# Shaping a minibinder against Vibrio TusC homolog

The target is the protein TusC homolog from Vibrio.

Target sequence: MSKIAFVFRSHPHSTACGREGLDALLAASAYSEELQVFFLGNGVTQLISGQDTTGIYSRDYLPAFRLMELYDIENVLICQSSMQEYGLSPDDLLIQGVILPRAEIGARLSECHKVITF

Starting binder sequence: GGLYDEDFEIIAKEGNGVLAIDKNGEWYFYSKKKDEWVYISPENRIKMILLFITEDDEAIEEFVKKLR

In silico complex, binder last:
Amino acid sequence: MSKIAFVFRSHPHSTACGREGLDALLAASAYSEELQVFFLGNGVTQLISGQDTTGIYSRDYLPAFRLMELYDIENVLICQSSMQEYGLSPDDLLIQGVILPRAEIGARLSECHKVITF
Amino acid sequence: GGLYDEDFEIIAKEGNGVLAIDKNGEWYFYSKKKDEWVYISPENRIKMILLFITEDDEAIEEFVKKLR
């Protein structure tokens, strides 16, 4: 029972926080096969396709979430209520994940031994 | 809690330590045992996360000691 949750919940600070979270997740995948990745709150907006951020001098990390598939990170859980709050449908997302009700997200988080939040 | 709540979000907890981020996106480690804050520079942030995952409180403190 050593599931590790990486939770992407908001940008109260900057897009660099989400980028650092992704980089840490990818690095962690070399050490654990029990990673559970959660997108909730404002974090679900990090999965929206079509936004070009190259005009800002920073690395564009939004397409980089597709790297989760390359790194065999398969347990991606997305909060349905959060998607509804931002008017998002599954077709808007860059990646595949399991869209779950808020109560189920809470249950899955409670099963995780450690939670890392961005 | 047992932390400054104002303008901080908790990234992770492990034993004696808390890894947190402030409103400006700067990361800090808080040692409950020593009651002290240590700034975590960008180049050390992934390492800190990996250390928190290992759940080795002594390894965390040893690494943080080098950052002071």

Nothing here rests on a binding experiment: structures and outcomes alike are computed predictions.

## The first strand and the first helix

Problem: What happens when the starting binder takes I11F in its first strand and L50F in its first helix?

Solution: Predicted binding is much weaker. Binder I11 shares a backbone hydrogen bond with target T117 and leans on F118, while binder L50 covers target A27, A28 and Y31. With both phenylalanines, the binder cannot be placed reliably. The rings may be too bulky, though either could be responsible. The starting design remains the current lead.

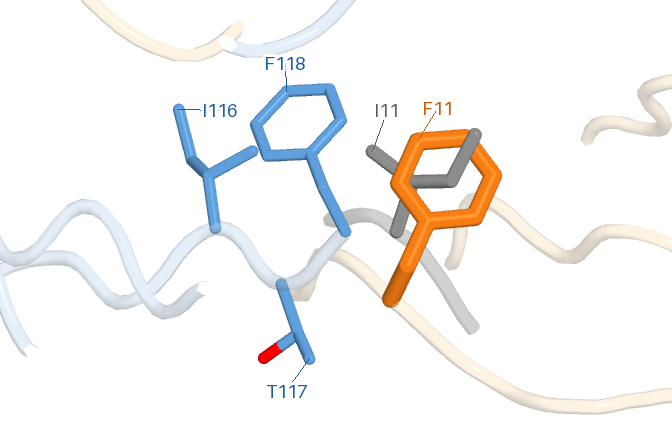
I11F near target I116, T117 and F118, with the old side chain gray, the new one orange and target residues blue. These views use one predicted model apiece and draw its polar contacts as dashes; the description keeps to bonds found in a majority of the models.

Problem: How does a candidate with R45S and L50M, both in the first helix, compare?

Solution: The pair is computed to be unfavorable. Binder R45 forms a salt bridge with target E20, which the short, neutral serine only grazes. Methionine keeps leucine's contact with target A28 but gives up A27 and Y31. Elsewhere, binder E9 loses its salt bridge to target R9.

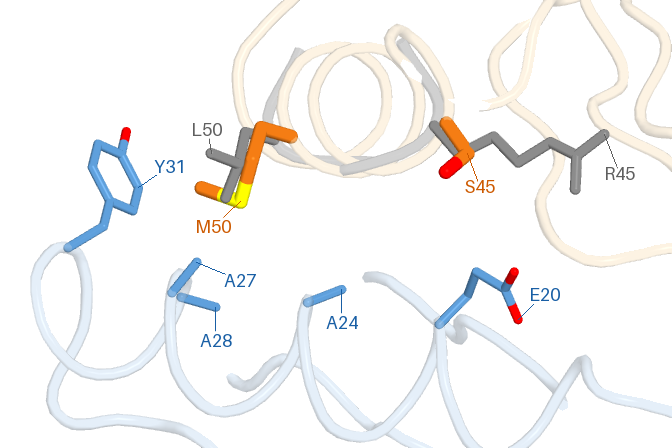
L50M and R45S beside target E20, A24, A27, A28 and Y31.

Problem: What do P42M and I49R do in the same helix?

Solution: They are predicted to be very harmful. Binder P42 has no lasting target contact, but I49 sits against target F6, A24, I116 and F118. The candidate has no dependable docked position. A charge in that hydrophobic patch is the likelier cause, although arginine is not tested alone.

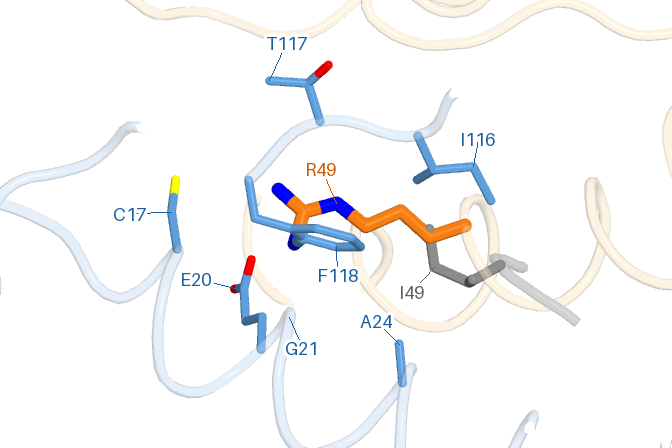
I49R among target C17, E20, G21, A24, I116, T117 and F118.

## The neighboring strands and the loop between them

Problem: What follows from W27Y in the third strand, together with R45Q?

Solution: Predicted binding is weaker. Binder W27 spans target E20 and F118, whereas the smaller tyrosine reaches only E20. Glutamine has no charge to sustain the salt bridge from binder position 45 to E20. Binder I49 also loses contact with target F6 and I116.

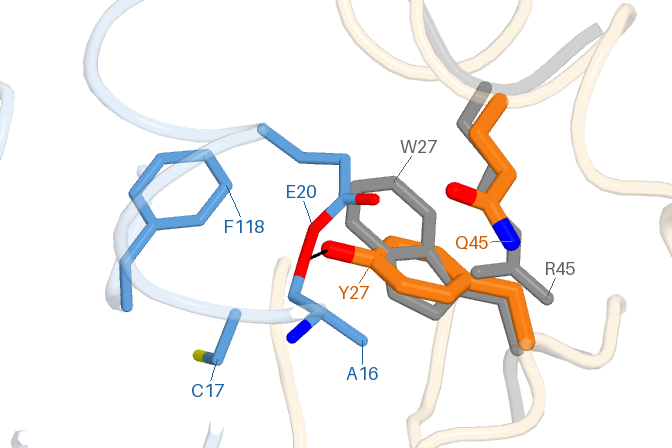
W27Y and R45Q with target A16, C17, E20 and F118.

Problem: How does the binder respond to I21F in the second strand, paired with L50Q?

Solution: This candidate is computed to be unfavorable. Binder position 21 meets target C17 with either side chain. Glutamine at position 50 retains target Y31 but loses A27 and A28, which suggests that a polar amide is a poor partner for their methyl groups.

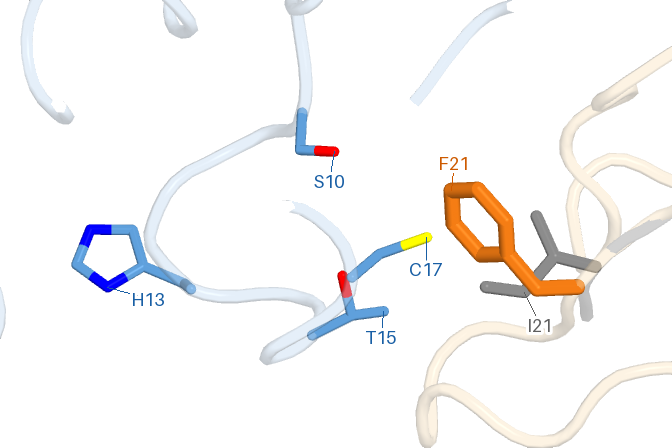
I21F near target S10, H13, T15 and C17.

Problem: What comes of combining the loop mutation K23I with the helix mutation I46R?

Solution: Binding is predicted to be far weaker. In the current lead, the K23 backbone hydrogen-bonds to target H13, and binder I46 rests on target D23 and A24. The candidate docks differently, with I23 just brushing target T15 and R46 finding no stable partner. A nearby aspartate apparently does not ensure that arginine fits.

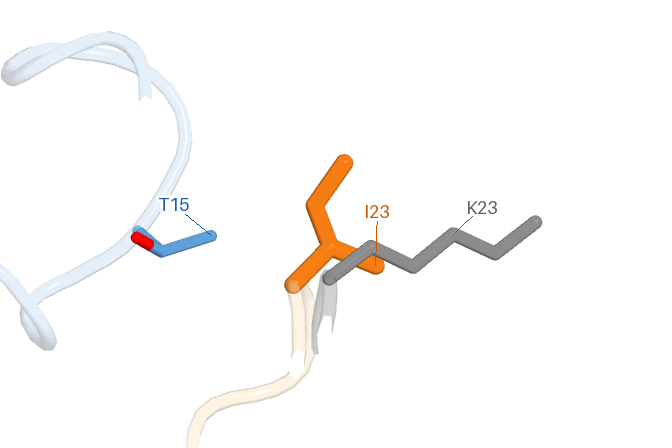
K23I near target T15, with the earlier binder overlaid on the candidate's pose.

## The strand pairing and the end of the first helix

Problem: What is the effect of E9D in the first strand and F52R late in the first helix?

Solution: The combination is computed to be strongly unfavorable. Binder E9 forms a salt bridge with target R9, and binder F52 lies at the fringe of target K114. No reliable complex emerges for the candidate. Aspartate may fall short of its partner, or arginine may be repelled by the lysine.

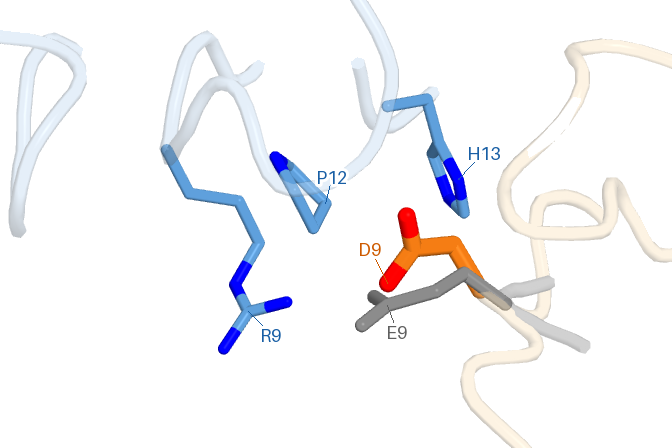
E9D with target R9, P12 and H13, the candidate overlaid on the earlier design's pose.

Problem: Where do I11L and E14S, both in the first strand, leave the design?

Solution: Predicted binding is essentially unchanged, and the mutations are not kept. Leucine preserves the backbone bond to target T117 while trading contact with target F118 for H11. Serine gives up the salt bridge from binder E14 to target K114. New contacts may compensate: binder E9 settles against target P12 and H13, and the binder I10 backbone bonds to T117.

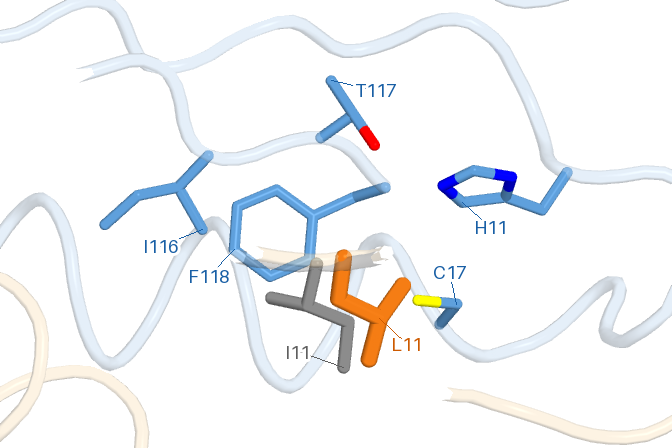
I11L beside target H11, C17, I116, T117 and F118.

Problem: How does the first helix take to I46V and I53E?

Solution: The predicted effect is very harmful. Binder I53 normally nestles against target I4 and F6, and binder I46 against target D23 and A24, but this candidate cannot be docked with confidence. Burying glutamate among hydrophobic residues is plausibly costlier than trimming isoleucine to valine, though the two effects are not separated.

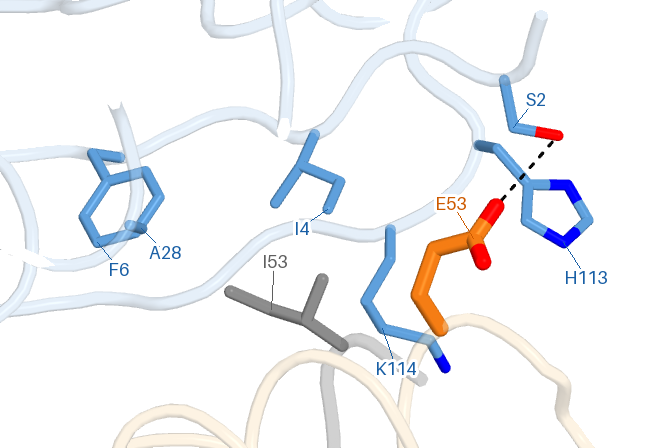
I53E with target S2, I4, F6, A28, H113 and K114.

Problem: What about F52N, along with E55Q in the loop after the helix?

Solution: Predicted binding is much weaker. Binder E55 hydrogen-bonds to target H113 and lies against both H113 and K114, while binder F52 makes only a glancing contact. The candidate's placement is too uncertain to explain the result. Losing the charge could matter, as could losing a ring that may support the binder's own fold.

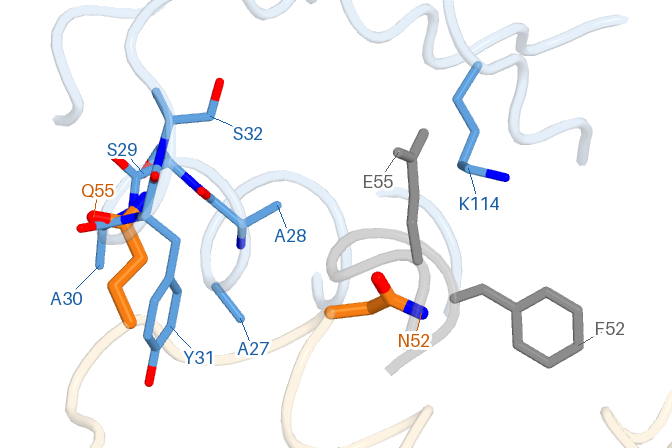
E55Q and F52N with target A27, A28, S29, A30, Y31, S32 and K114, the candidate overlaid on the earlier design's pose.

Problem: How does a candidate carrying I46Y and I53V fare?

Solution: It is computed to be highly unfavorable. The binder adopts another pose, in which Y46 has no consistent contact to replace those with target D23 and A24. Binder V53 keeps target I4 but exchanges F6 for A28 and Y31. Tyrosine may be too large for the original seat of position 46.

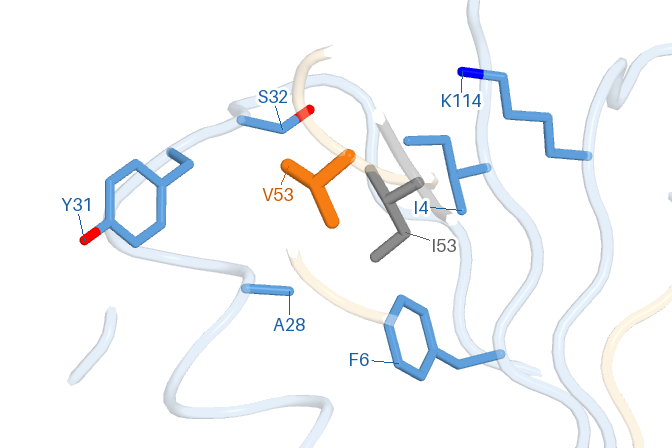
I53V among target I4, F6, A28, Y31, S32 and K114.

Problem: What changes with E14K in the first strand and L50V in the helix?

Solution: The prediction is for weaker binding. The salt bridge from binder E14 to target K114 gives way to two positive charges close together. The shorter V50 holds target Y31 but misses A27 and A28, and binder E55 loses its hydrogen bond to target H113. Both repulsion and lost packing may contribute.

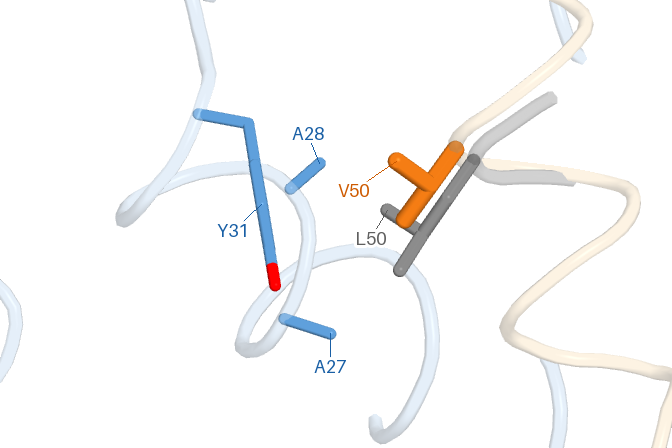
L50V facing target A27, A28 and Y31.

## Across the sheet and the helix face

Problem: What results from I21V in the second strand and D56P in the loop after the first helix?

Solution: Predicted binding is stronger, and this candidate becomes the current lead. Valine gives up isoleucine's contact with target C17 and only skims S14, while binder position 56 has no regular target partner before or after. A backbone hydrogen bond to target K114 appears at binder I53 as one disappears at K13. The contacts do not readily explain the gain, although proline may stiffen the loop.

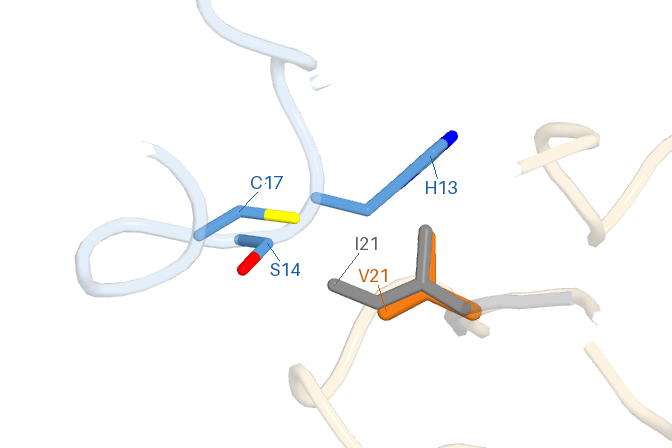
I21V near target H13, S14 and C17.

Problem: With V21 and P56 in place, what do A12G in the first strand and R45K do?

Solution: Together they are predicted to be very harmful. Lysine still forms a salt bridge with target E20, but lacks the packing that arginine has there in the current lead. Glycine loses alanine's faint contacts with target V115 and I116, and the binder sits differently. A more flexible strand may be to blame, or charge alone may not replace arginine.

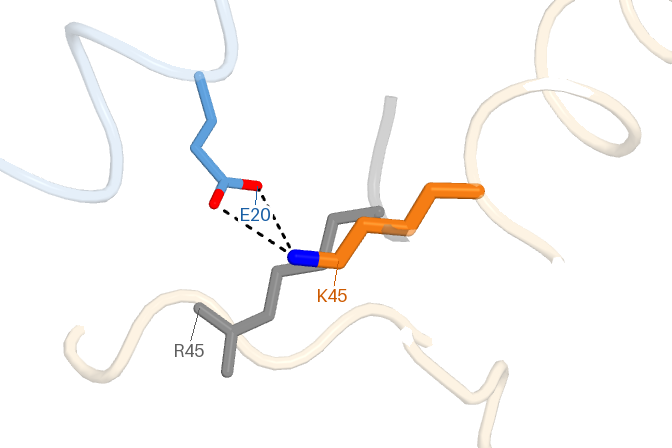
R45K opposite target E20.

Problem: How do E9D and I11Q play out in the first strand?

Solution: Modelled binding is far weaker. In the current lead, E9 pairs with target R9 and hydrogen-bonds to target H11, whereas aspartate holds neither in the candidate's altered pose. Binder Q11 bonds to the backbone of target L109, replacing isoleucine's contacts with T117 and F118. Losing that strand pairing is a plausible reason.

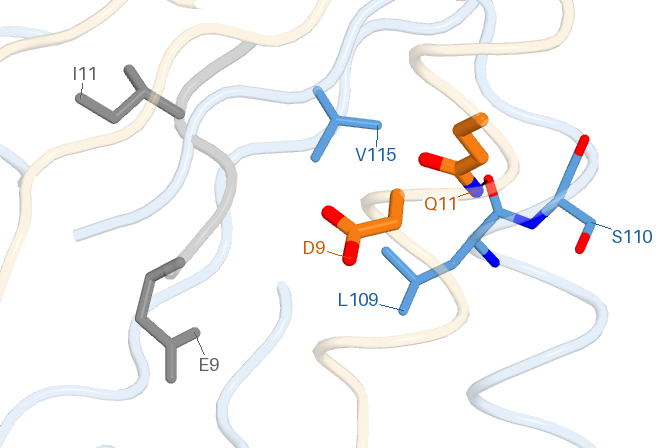
I11Q and E9D with target L109, S110 and V115, the earlier binder overlaid on the candidate's pose.

Problem: What happens with I49V in the first helix and K66R in the second?

Solution: The pair is computed to be favorable, and both mutations join the current lead. Binder V49 keeps target F6 and A24 but releases F118, which binder W27 now contacts. Binder L50 also gains packing against target Y31. Position 66 has no persistent target contact with either residue. Valine may let its neighbors settle more closely, but neither mutation is tested alone.

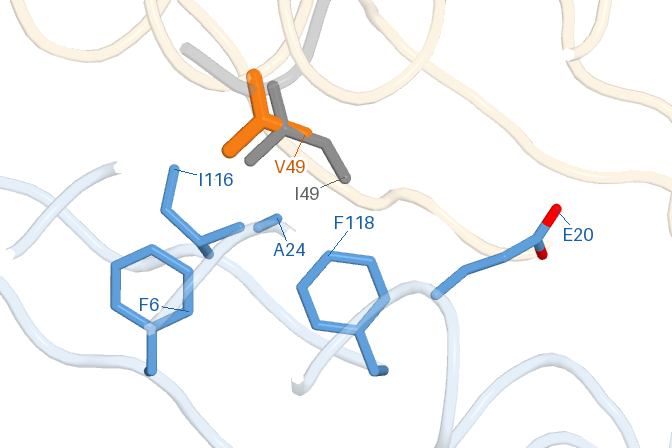
I49V among target F6, E20, A24, I116 and F118.

## The rim of the interface

Problem: What is the effect of G25E in the third strand, combined with E55T?

Solution: Predicted binding is weaker. Binder G25 hardly meets target H13 and S14, whereas glutamate lies against S14 and A16 and hydrogen-bonds to T15 and the A16 backbone. Binder position 55 only grazes target K114 in both designs. The added contacts do not account for the loss, which might reflect backbone strain or the cost of partly burying a charge.

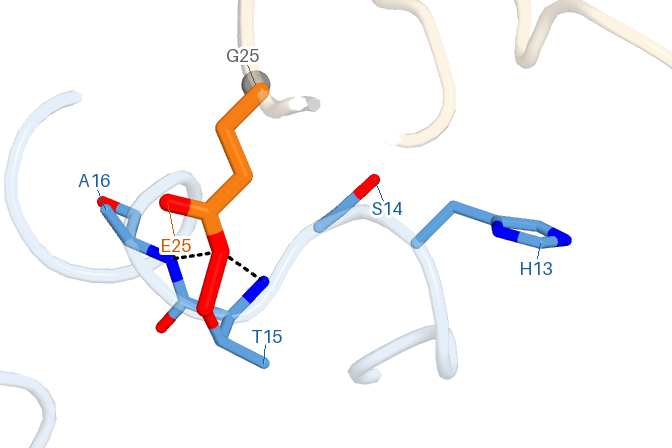
G25E beside target H13, S14, T15 and A16.

Problem: How do I10V in the first strand and F63Y in the second helix compare with the current lead?

Solution: They are predicted to be harmless but bring no clear gain, so the lead stands. Either residue at binder position 10 makes only slight contact with target T117, and position 63 stays out of the interface. The backbone bond from binder I53 to target K114 disappears at little apparent cost.

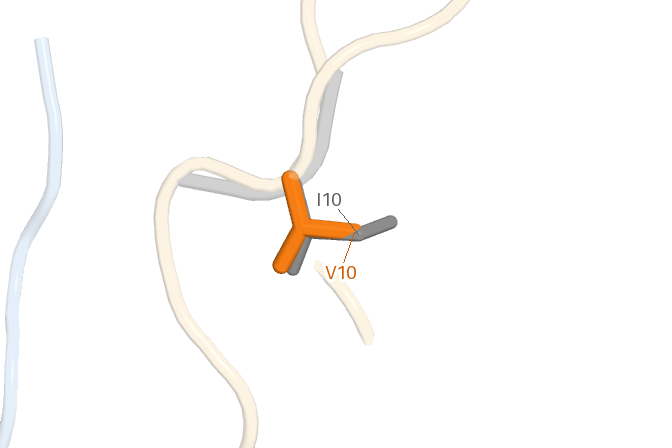
I10V, with no target residue near enough to be drawn.

Problem: What do A12L in the first strand and F52Y in the first helix bring?

Solution: This candidate is computed to be strongly unfavorable. Leucine presses on target I116, which alanine only brushes. Tyrosine keeps the backbone bond that F52 makes to target K114, adds packing with K114 and V115, and bonds to the V115 backbone. However, the binder shifts, breaking its salt bridges from E14 to target K114 and from R45 to target E20. The extra bulk may push it out of register.

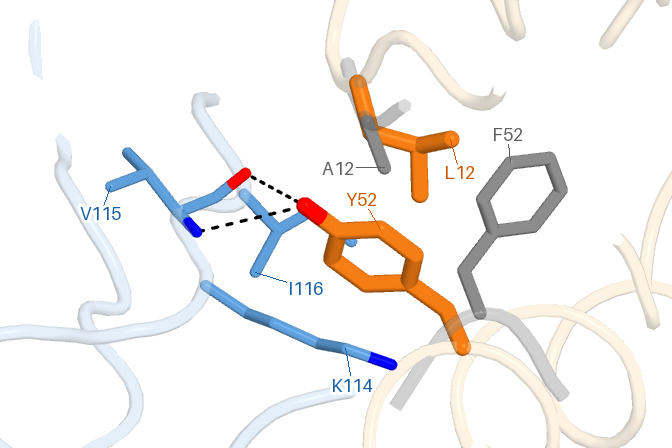
F52Y and A12L along target K114, V115 and I116.

## The whole interface

The best design overall carries I21V, I49V, D56P and K66R. Its predicted binding is stronger than that of the starting binder, and its interface is modelled with confidence.

Final binder sequence: GGLYDEDFEIIAKEGNGVLAVDKNGEWYFYSKKKDEWVYISPENRIKMVLLFITEPDEAIEEFVKRLR

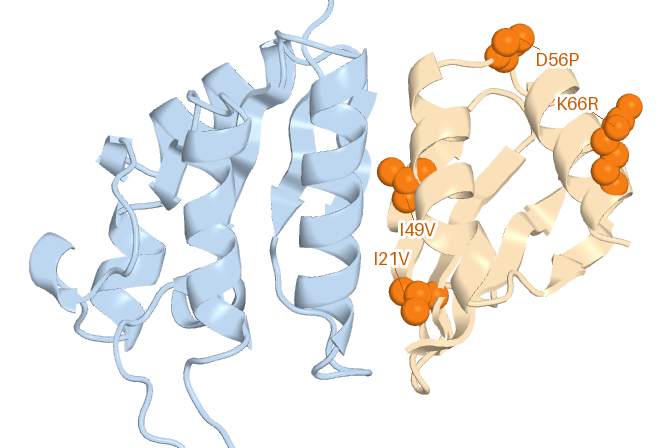
The final complex, with the target pale blue, the binder pale orange and side chains that differ from the start as orange spheres.

The predictions favor a binder helix with a face of medium-sized aliphatic residues. Binder I46 meets target D23 and A24, V49 meets target F6 and A24, L50 covers target A27, A28 and Y31, and I53 reaches target I4, F6 and I116. Every candidate that puts a charge or an aromatic ring at these positions has weaker predicted binding, as does every one that replaces L50.

On the sheet, they favor isoleucine or leucine at binder position 11, with its backbone bonded to target T117, alanine at position 12, and tryptophan at position 27 across target E20 and F118. Around this core, they favor complementary charges, with binder R45 opposite target E20 and binder E14 opposite target K114, although one candidate loses the latter bridge without a net penalty.

Because the mutations come in pairs, these preferences are inferences. Taken together, the predictions favor keeping charge out of the hydrophobic patch, avoiding positive side chains beside target K114, and passing up larger residues whose new contacts come at the expense of the existing pose.